Antibody Fv variants against immunity protein Imm1

The target was immunity protein Imm1 from Actinomycetes, or possibly one domain of it. Its site was a largely acidic surface of strands and loops, with a helix at one side. All statements here about structures and binding come from computational predictions, not measurements.

Target sequence: MVTFDAYFDPEHREPVALSTSAQVDELLNQMVAEAESPEVEVGLVAQLERKDDDGWSVLQFGVRAAATMCGFVGYMAKGEPSTISDNGGTSPEPVAYDYQTHEREVPTNAEITWPTVRQAVHDYVASGGARPDGVRWREVTY

Starting design: VH: QITLKESGPTLVKPTQTLTLTCTVSGFSVKGRAINWIRQPPGKALEWLGVIRYADKKIYNAAFMSRLTITKDNSKNQVVLTMNNMDPVDTATYYCAREVIKDLGKKEFYWGQGTLVTVSS VL: DIQMTQSPSSLSASVGDRVTITCKASQDISSELAWYQQKPGKAPKLLIYDADTLQTGVPDRFSGSGYGTDFTFTISSLQPEDIATYFCQQYYSPPWTFGQGTKLEIK

Predicted structure:
Amino acid sequence: MVTFDAYFDPEHREPVALSTSAQVDELLNQMVAEAESPEVEVGLVAQLERKDDDGWSVLQFGVRAAATMCGFVGYMAKGEPSTISDNGGTSPEPVAYDYQTHEREVPTNAEITWPTVRQAVHDYVASGGARPDGVRWREVTY
Amino acid sequence: QITLKESGPTLVKPTQTLTLTCTVSGFSVKGRAINWIRQPPGKALEWLGVIRYADKKIYNAAFMSRLTITKDNSKNQVVLTMNNMDPVDTATYYCAREVIKDLGKKEFYWGQGTLVTVSS
Amino acid sequence: DIQMTQSPSSLSASVGDRVTITCKASQDISSELAWYQQKPGKAPKLLIYDADTLQTGVPDRFSGSGYGTDFTFTISSLQPEDIATYFCQQYYSPPWTFGQGTKLEIK
């Protein structure tokens, strides 16, 4: 059983330990509940990380209350190119997300359905930190 | 093009309230995070706080009792108010926007800063 | 709060020298660390983010490394225009905190 550090609430000083499907659902439900609030006009981002002696991986993911719930998924790991979800479209405008008080601009062509994001987070945890298979990925350049 | 510019008094007497305005162009402050950061002469930068989406705020605990950050969306401005100024509060004050694009490309837009001197 | 301890506090080196500055976080901050250059009278300039990623337009003589608590900033061959104060900053958990700075001088 692999334990991940979860980051969402910037006022929570310590990361939350996460290892089970139930804990994933609790985090995702918390994200949706906040994102659905009428005064929230941006997307919200959480992050899961694992680190061991051999390496690390990070899954970043977002939720945004648009016409339907949507989000994005980003994956980073030691020795691998960074990747983000890809919906196959083109968009002239990025959309704003907030992670730990940091503004993130996410291109609209990276946004995917919320059920796909939710399944990707479950798959990441269940695999012990591998990149989820159910997402179309593209490389991100710095 | 994105710009941020600090404006307000450059000299404040001890015990007075400082009000600084960050005027933003190139993006809307509505829903976006704007930071206030200061630097006393010859000393490290100190993060004061941030105003975020839904006017949520996080203040540095060291300043929290006398610090208020607000937005005026109609003027595209963010306002810093700091009560009970003391000579140790003499610093250059900056507003700043941090933007992380895609998975981690970081951009940081600083205002040019305004020196505020607190003395009799 | 996460404390950022930087060393040395000042450094004098010759043009062409390799310069190394270290920064230690009081707790694990993953790779969420930035290095800034600040010249007198100016706002800080971001050089490196994510501990080791060079900002666009920054010369490749600047580099960074580290993960967790121990981080290193290097100038491979010091140039006259590199006279400045250098700061680390963590952006892992608020409040965002900065190292006390390293003043770099050319002798």

Binder residues carry H: or L: for the heavy or light chain, and target residues have no prefix. Numbering is sequential along each chain. Initially, CDR-H3 paired its backbone with Glu103 and Glu105, CDR-H2 lay against Val42, Leu44 and Asp98, and CDR-L3 met Tyr7, Thr101 and His102.

Trial 1 introduced L:Y92R, and predicted affinity increased. In CDR-L3, arginine kept the tyrosine's hydrogen bond to Tyr7 and added a salt bridge to Glu49, while a close approach between L:Glu32 and Glu49 disappeared. A positive charge probably suited this acidic corner. The variant became the best design so far.

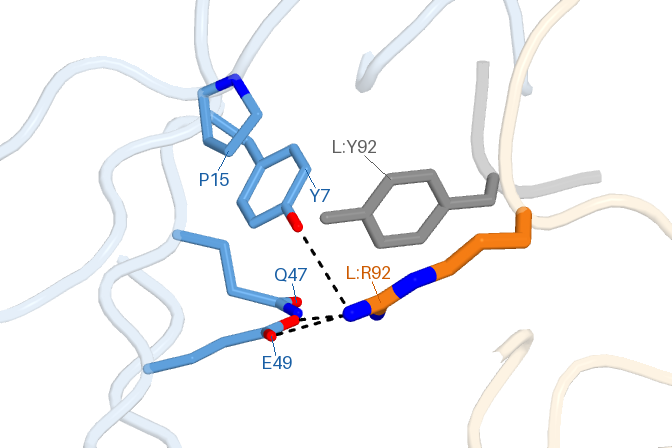
L:Y92R is shown near Tyr7 and Glu49, with the old side chain gray, the new one orange and target residues blue. The close-ups each come from a single predicted structure, whose polar contacts are dashed; some don't hold up in repeat predictions, and the text doesn't count them.

Trial 2 combined H:E98K and H:L103F in CDR-H3, leaving predicted affinity about the same. The lysine replaced a hydrogen bond to His102 with backbone pairing to Glu103. The phenylalanine rested against Gln60, Gly74, Met76, Arg104 and Val140, where leucine had made only glancing contact. The broader contact brought no net gain, and neither mutation was kept.

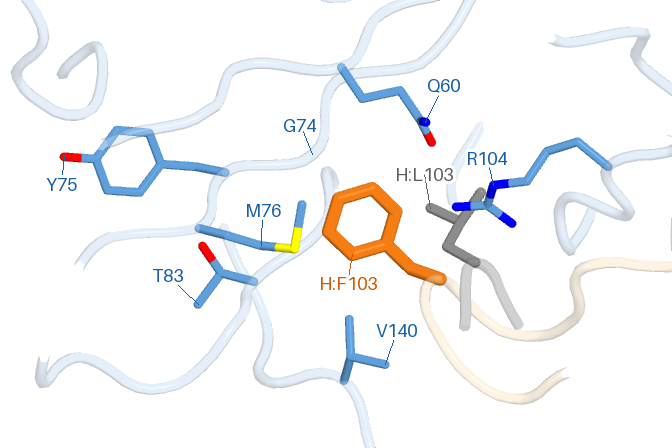
H:L103F is shown with Gln60, Gly74, Met76, Arg104 and Val140.

In trial 3, H:K101Y with L:R92H was inferior by the score. The CDR-H3 tyrosine lay against Glu105 as lysine had. The histidine retained the hydrogen bond to Tyr7 but lost the salt bridge to Glu49. Removing two positive charges beside acidic residues plausibly hurt, though their effects were not separated.

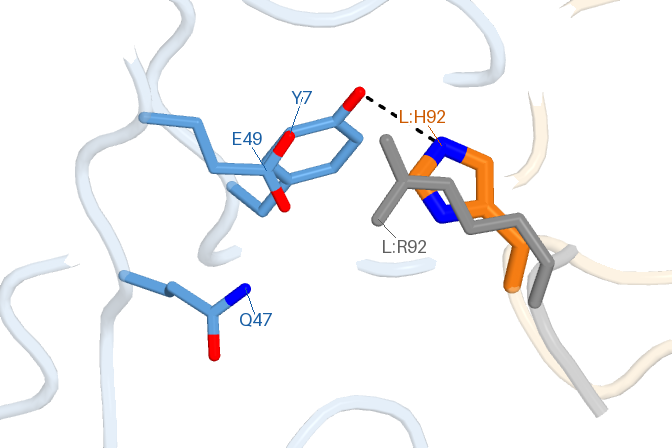
L:R92H is shown beside Tyr7, Gln47 and Glu49.

Trial 4, H:A54G with H:G104A, scored about level with the best design so far. Glycine in CDR-H2 gave up most of alanine's contact with Glu39, and alanine in CDR-H3 lost glycine's faint contact with Tyr142. Both contacts appeared peripheral, and the pair was set aside.

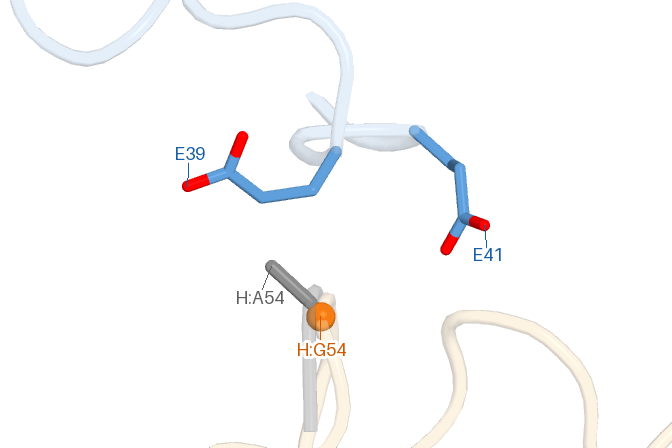
H:A54G is shown near Glu39 and Glu41.

Trial 5 made H:R52K, H:Y53L and H:D102T, and predicted affinity decreased sharply. In CDR-H2, H:Arg52 had formed a salt bridge with Asp98, while H:Tyr53 had hydrogen-bonded to Glu34 and covered Val40, Val42 and Leu44. In CDR-H3, H:Asp102 had paired with the Glu105 backbone. The variant could not be placed reliably on the target, so its new contacts were unknown. Disturbing several anchors together may have been responsible.

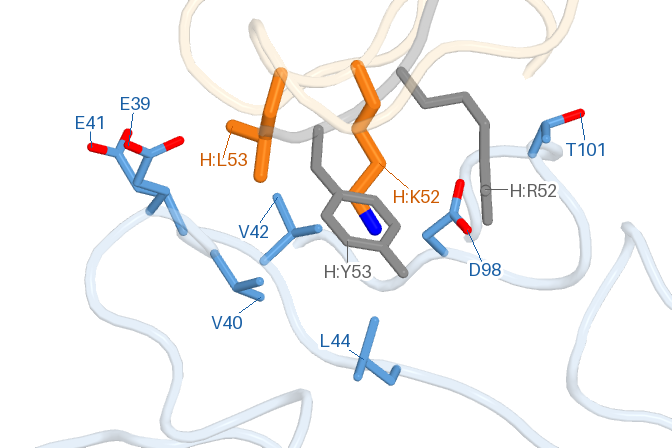
H:Y53L and H:R52K are shown with Val40, Val42, Leu44, Asp98 and Thr101.

Trial 6 tested H:A33M alone, which was expected to reduce affinity. This CDR-H1 alanine had only grazed Thr101. Methionine reached Asp98, Thr101, His102 and Glu103, but H:Ile100 lost its contact with Arg104. The extra bulk may have fitted poorly among the neighbors present in this design, and it was not retained.

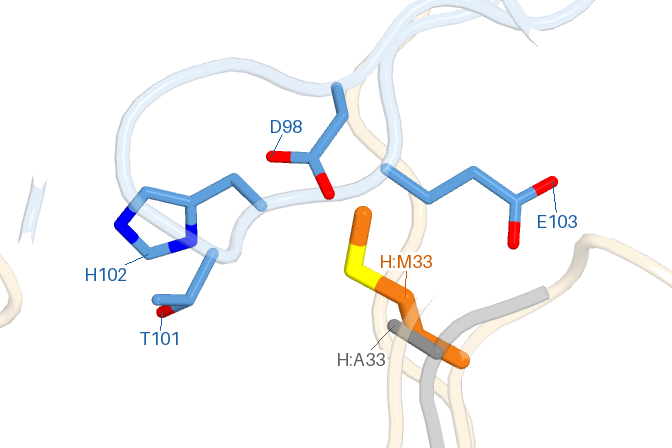
H:A33M is shown among Asp98, Thr101, His102 and Glu103.

With H:G31N in trial 7, predicted affinity was essentially unchanged. The CDR-H1 glycine had brushed Val42, whereas asparagine hydrogen-bonded to Glu41. That bond may only have repaid the cost of displacing water from the polar groups. The trial 1 variant remained the best design so far.

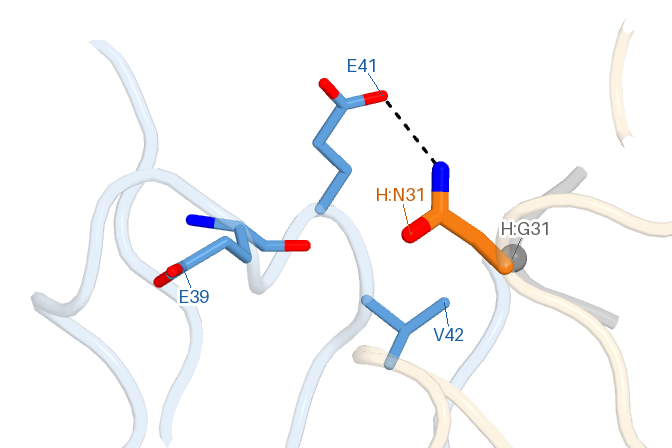
H:G31N is shown near Glu39, Glu41 and Val42.

Trial 8 paired H:E98I with H:I100Q and was superior by the score. H:Ile98 packed against His102, to which glutamate had hydrogen-bonded, and added backbone pairing with Glu103. H:Gln100 lost isoleucine's His102 contact but preserved the backbone bonds to Glu103 and Glu105. Hydrogen bonds also appeared from H:Ala33 to Glu103, H:Asn35 to Thr101 and H:Arg52 to Gln100. Removing an acid near an acidic strand may have helped, although trial 2 had also done so without a net benefit. Both mutations were carried forward.

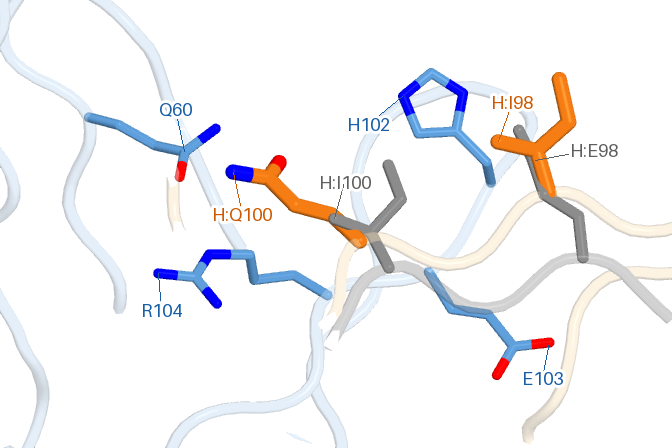
H:I100Q and H:E98I are shown with His102, Glu103 and Arg104.

Trial 9 brought together H:K56R, H:I58R, H:V99R and H:K101D, and predicted affinity decreased. In CDR-H2, H:Arg56 kept the Glu34 salt bridge and added one to Glu11, while H:Arg58 exchanged Pro10 packing for a bond to the His12 backbone. In CDR-H3, H:Arg99 formed a salt bridge with Glu105, which valine had simply touched, but H:Asp101 lost lysine's bridge to it. H:Asp102 also came close to Glu105, and the hydrogen bonds from H:Ala33 and H:Asn35 vanished. Repulsion and lost bonds may have outweighed the new charge pairs.

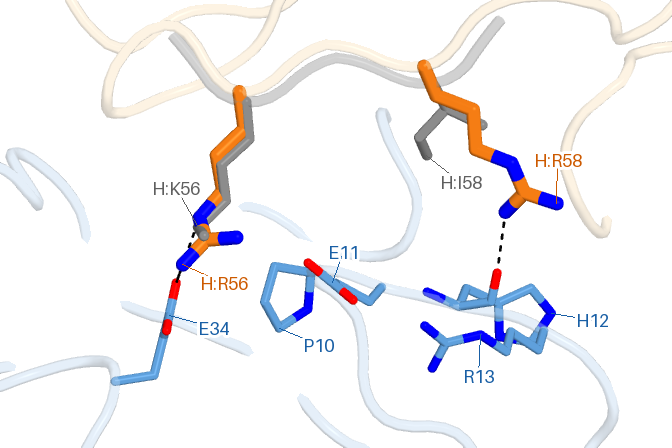
H:K56R and H:I58R are shown with Pro10, Glu11, His12 and Glu34.

In trial 10, L:D28W made no appreciable difference to predicted affinity. The CDR-L1 aspartate had formed a salt bridge with Lys51, and tryptophan packed against that lysine instead. The two interactions seemed comparable in value, so the best design so far stood.

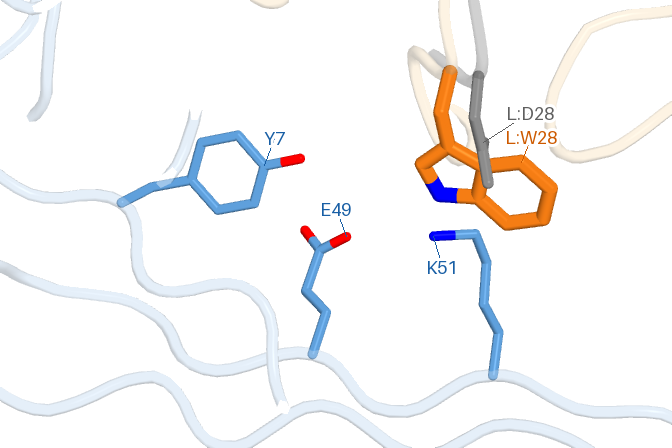
L:D28W is shown near Tyr7, Glu49 and Lys51.

Trial 11, comprising H:Y53S, H:Q100Y, H:L103F and H:G104I, was inferior by the score. Serine still contacted Asp98 but abandoned Glu34, Val40, Val42 and Leu44. In CDR-H3, H:Tyr100 kept the backbone pairing and added His102 contact, H:Phe103 extended to Gln60 and Arg104, and H:Ile104 settled against Tyr142. Uncovering the hydrophobic patch under H:Tyr53 was a likely cost, though it was not tested alone.

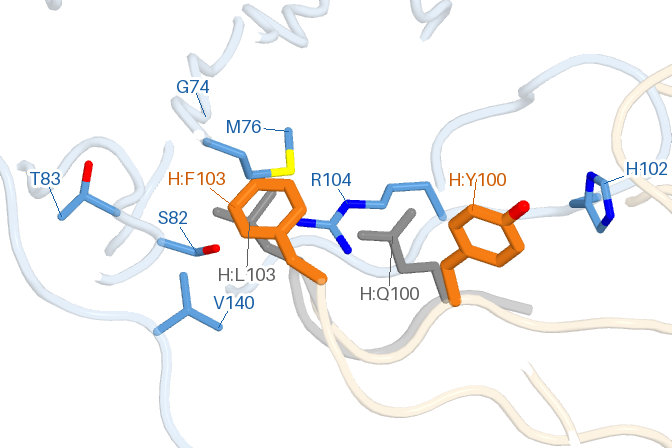
H:L103F and H:Q100Y are shown with Gly74, Met76, His102, Arg104 and Val140.

The single mutation of trial 12, L:P94R, was expected to reduce affinity. The CDR-L3 proline had rested on Pro10 and Thr101. Arginine left Pro10 and hydrogen-bonded to Thr101, His102 and the Gln100 backbone, while the bonds gained by H:Ala33, H:Asn35 and H:Arg52 in trial 8 were lost. It may have competed with the heavy chain for the same target loop.

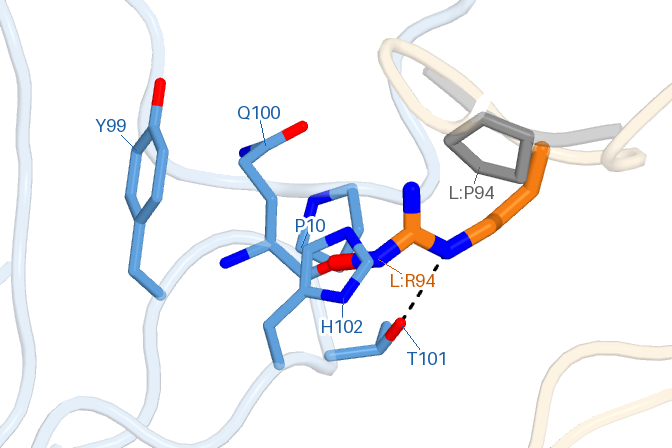
L:P94R is shown with Pro10, Gln100, Thr101 and His102.

Trial 13 combined H:A33M, H:K101T and L:R92Y, and predicted affinity held roughly steady. Methionine kept alanine's backbone bond to Glu103 and packed there instead of on His102. Threonine lost the Glu105 salt bridge, and tyrosine left Tyr7 and Glu49 for Arg13 and His102. The contacts did not explain why losing those bridges was tolerated. The trial 8 variant remained the best design so far.

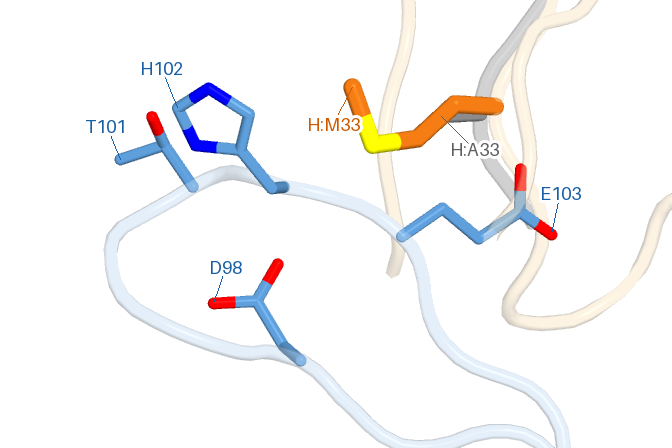
H:A33M is shown near Asp98, Thr101, His102 and Glu103, with the old binder overlaid on the new pose.

Trial 14 introduced H:G31N, H:R32L, H:N35R and L:P95E, and predicted affinity increased. In CDR-H1, H:Asn31 gained a hydrogen bond to Glu41, while H:Leu32 still touched Glu103 but gave up the salt bridge. H:Arg35 kept asparagine's bond to the Thr101 backbone and added bonds to the Thr101 side chain and His102. In CDR-L3, L:Glu95 formed a salt bridge with Arg13, which proline had scarcely reached. Since H:G31N alone had been neutral, H:Arg35 and L:Glu95 were plausible contributors, but neither was isolated. All four mutations were kept.

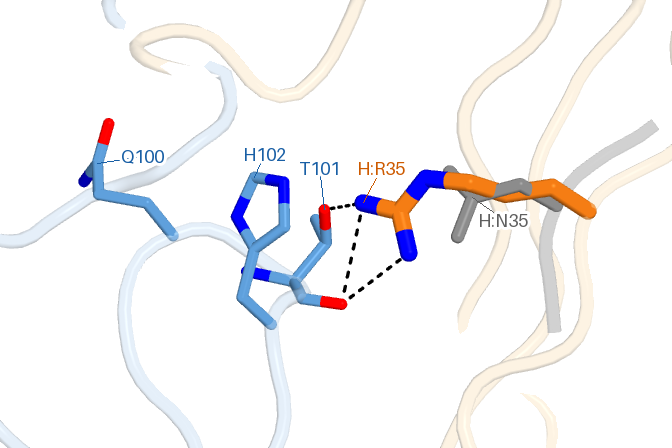
H:N35R is shown beside Gln100, Thr101 and His102.

In trial 15, H:L32R, H:A33M and L:D28Y together were expected to enhance affinity, and they were adopted. Where leucine had only touched Glu103, the restored arginine formed salt bridges with Glu103 and Glu105 and reached Ala96. Methionine lost alanine's backbone bond to Glu103 but added packing against Asp98. Tyrosine replaced the Lys51 salt bridge with packing, and elsewhere H:Asp102 gained a bridge to Arg138. The returning positive charge offered a reasonable explanation. Methionine's share was uncertain, as it had been unfavorable alone in an earlier background and part of a neutral set in trial 13.

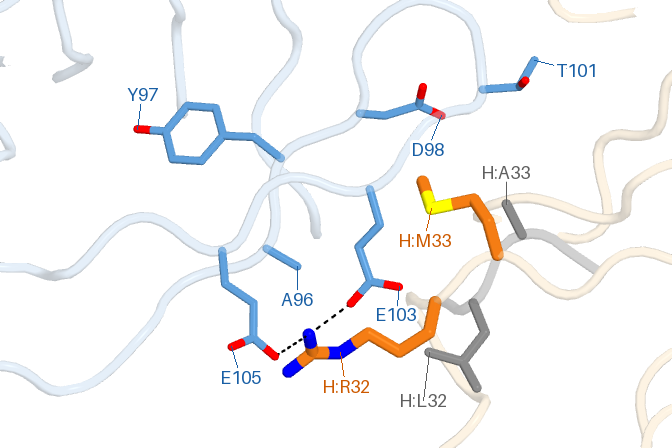
H:A33M and H:L32R are shown with Ala96, Asp98, Glu103 and Glu105.

The trial 15 variant was the best overall and far superior to the start by the score. It differed from the start by H:G31N, H:A33M, H:N35R, H:E98I, H:I100Q, L:D28Y, L:Y92R and L:P95E.

Final design: VH: QITLKESGPTLVKPTQTLTLTCTVSGFSVKNRMIRWIRQPPGKALEWLGVIRYADKKIYNAAFMSRLTITKDNSKNQVVLTMNNMDPVDTATYYCARIVQKDLGKKEFYWGQGTLVTVSS VL: DIQMTQSPSSLSASVGDRVTITCKASQYISSELAWYQQKPGKAPKLLIYDADTLQTGVPDRFSGSGYGTDFTFTISSLQPEDIATYFCQQYRSPEWTFGQGTKLEIK

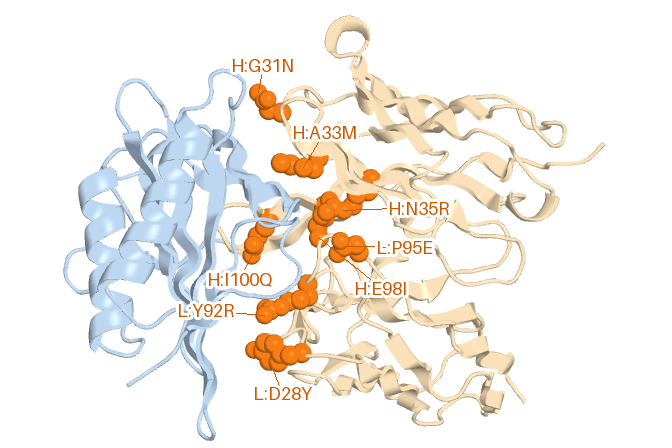
The final complex is shown with the target pale blue, the binder pale orange and side chains that differ from the start as orange spheres.

The predictions favored a binder that paired its CDR-H3 backbone, at H:Gln100 and H:Asp102, with the strand bearing Glu103 and Glu105, and met the site's acids with arginine. H:Arg32 and H:Arg97 faced those two glutamates, H:Arg52 faced Asp98, and L:Arg92, the only gain shown by a lone mutation, faced Glu49. The preferred design also had an aromatic H:Tyr53 over Val40, Val42 and Leu44, a nonpolar H:Ile98, a long hydrogen-bond donor in H:Arg35 beside Thr101 and His102, and acids at L:Glu95 and H:Asp102 opposite Arg13 and Arg138.

The predictions disfavored arginine in place of L:Pro94, as well as combinations that shrank H:Tyr53 or put an acid in place of H:Lys101 near Glu105. Added bulk or positive charge was not enough by itself, particularly when it displaced existing contacts along the stretch from Gln100 to Glu105.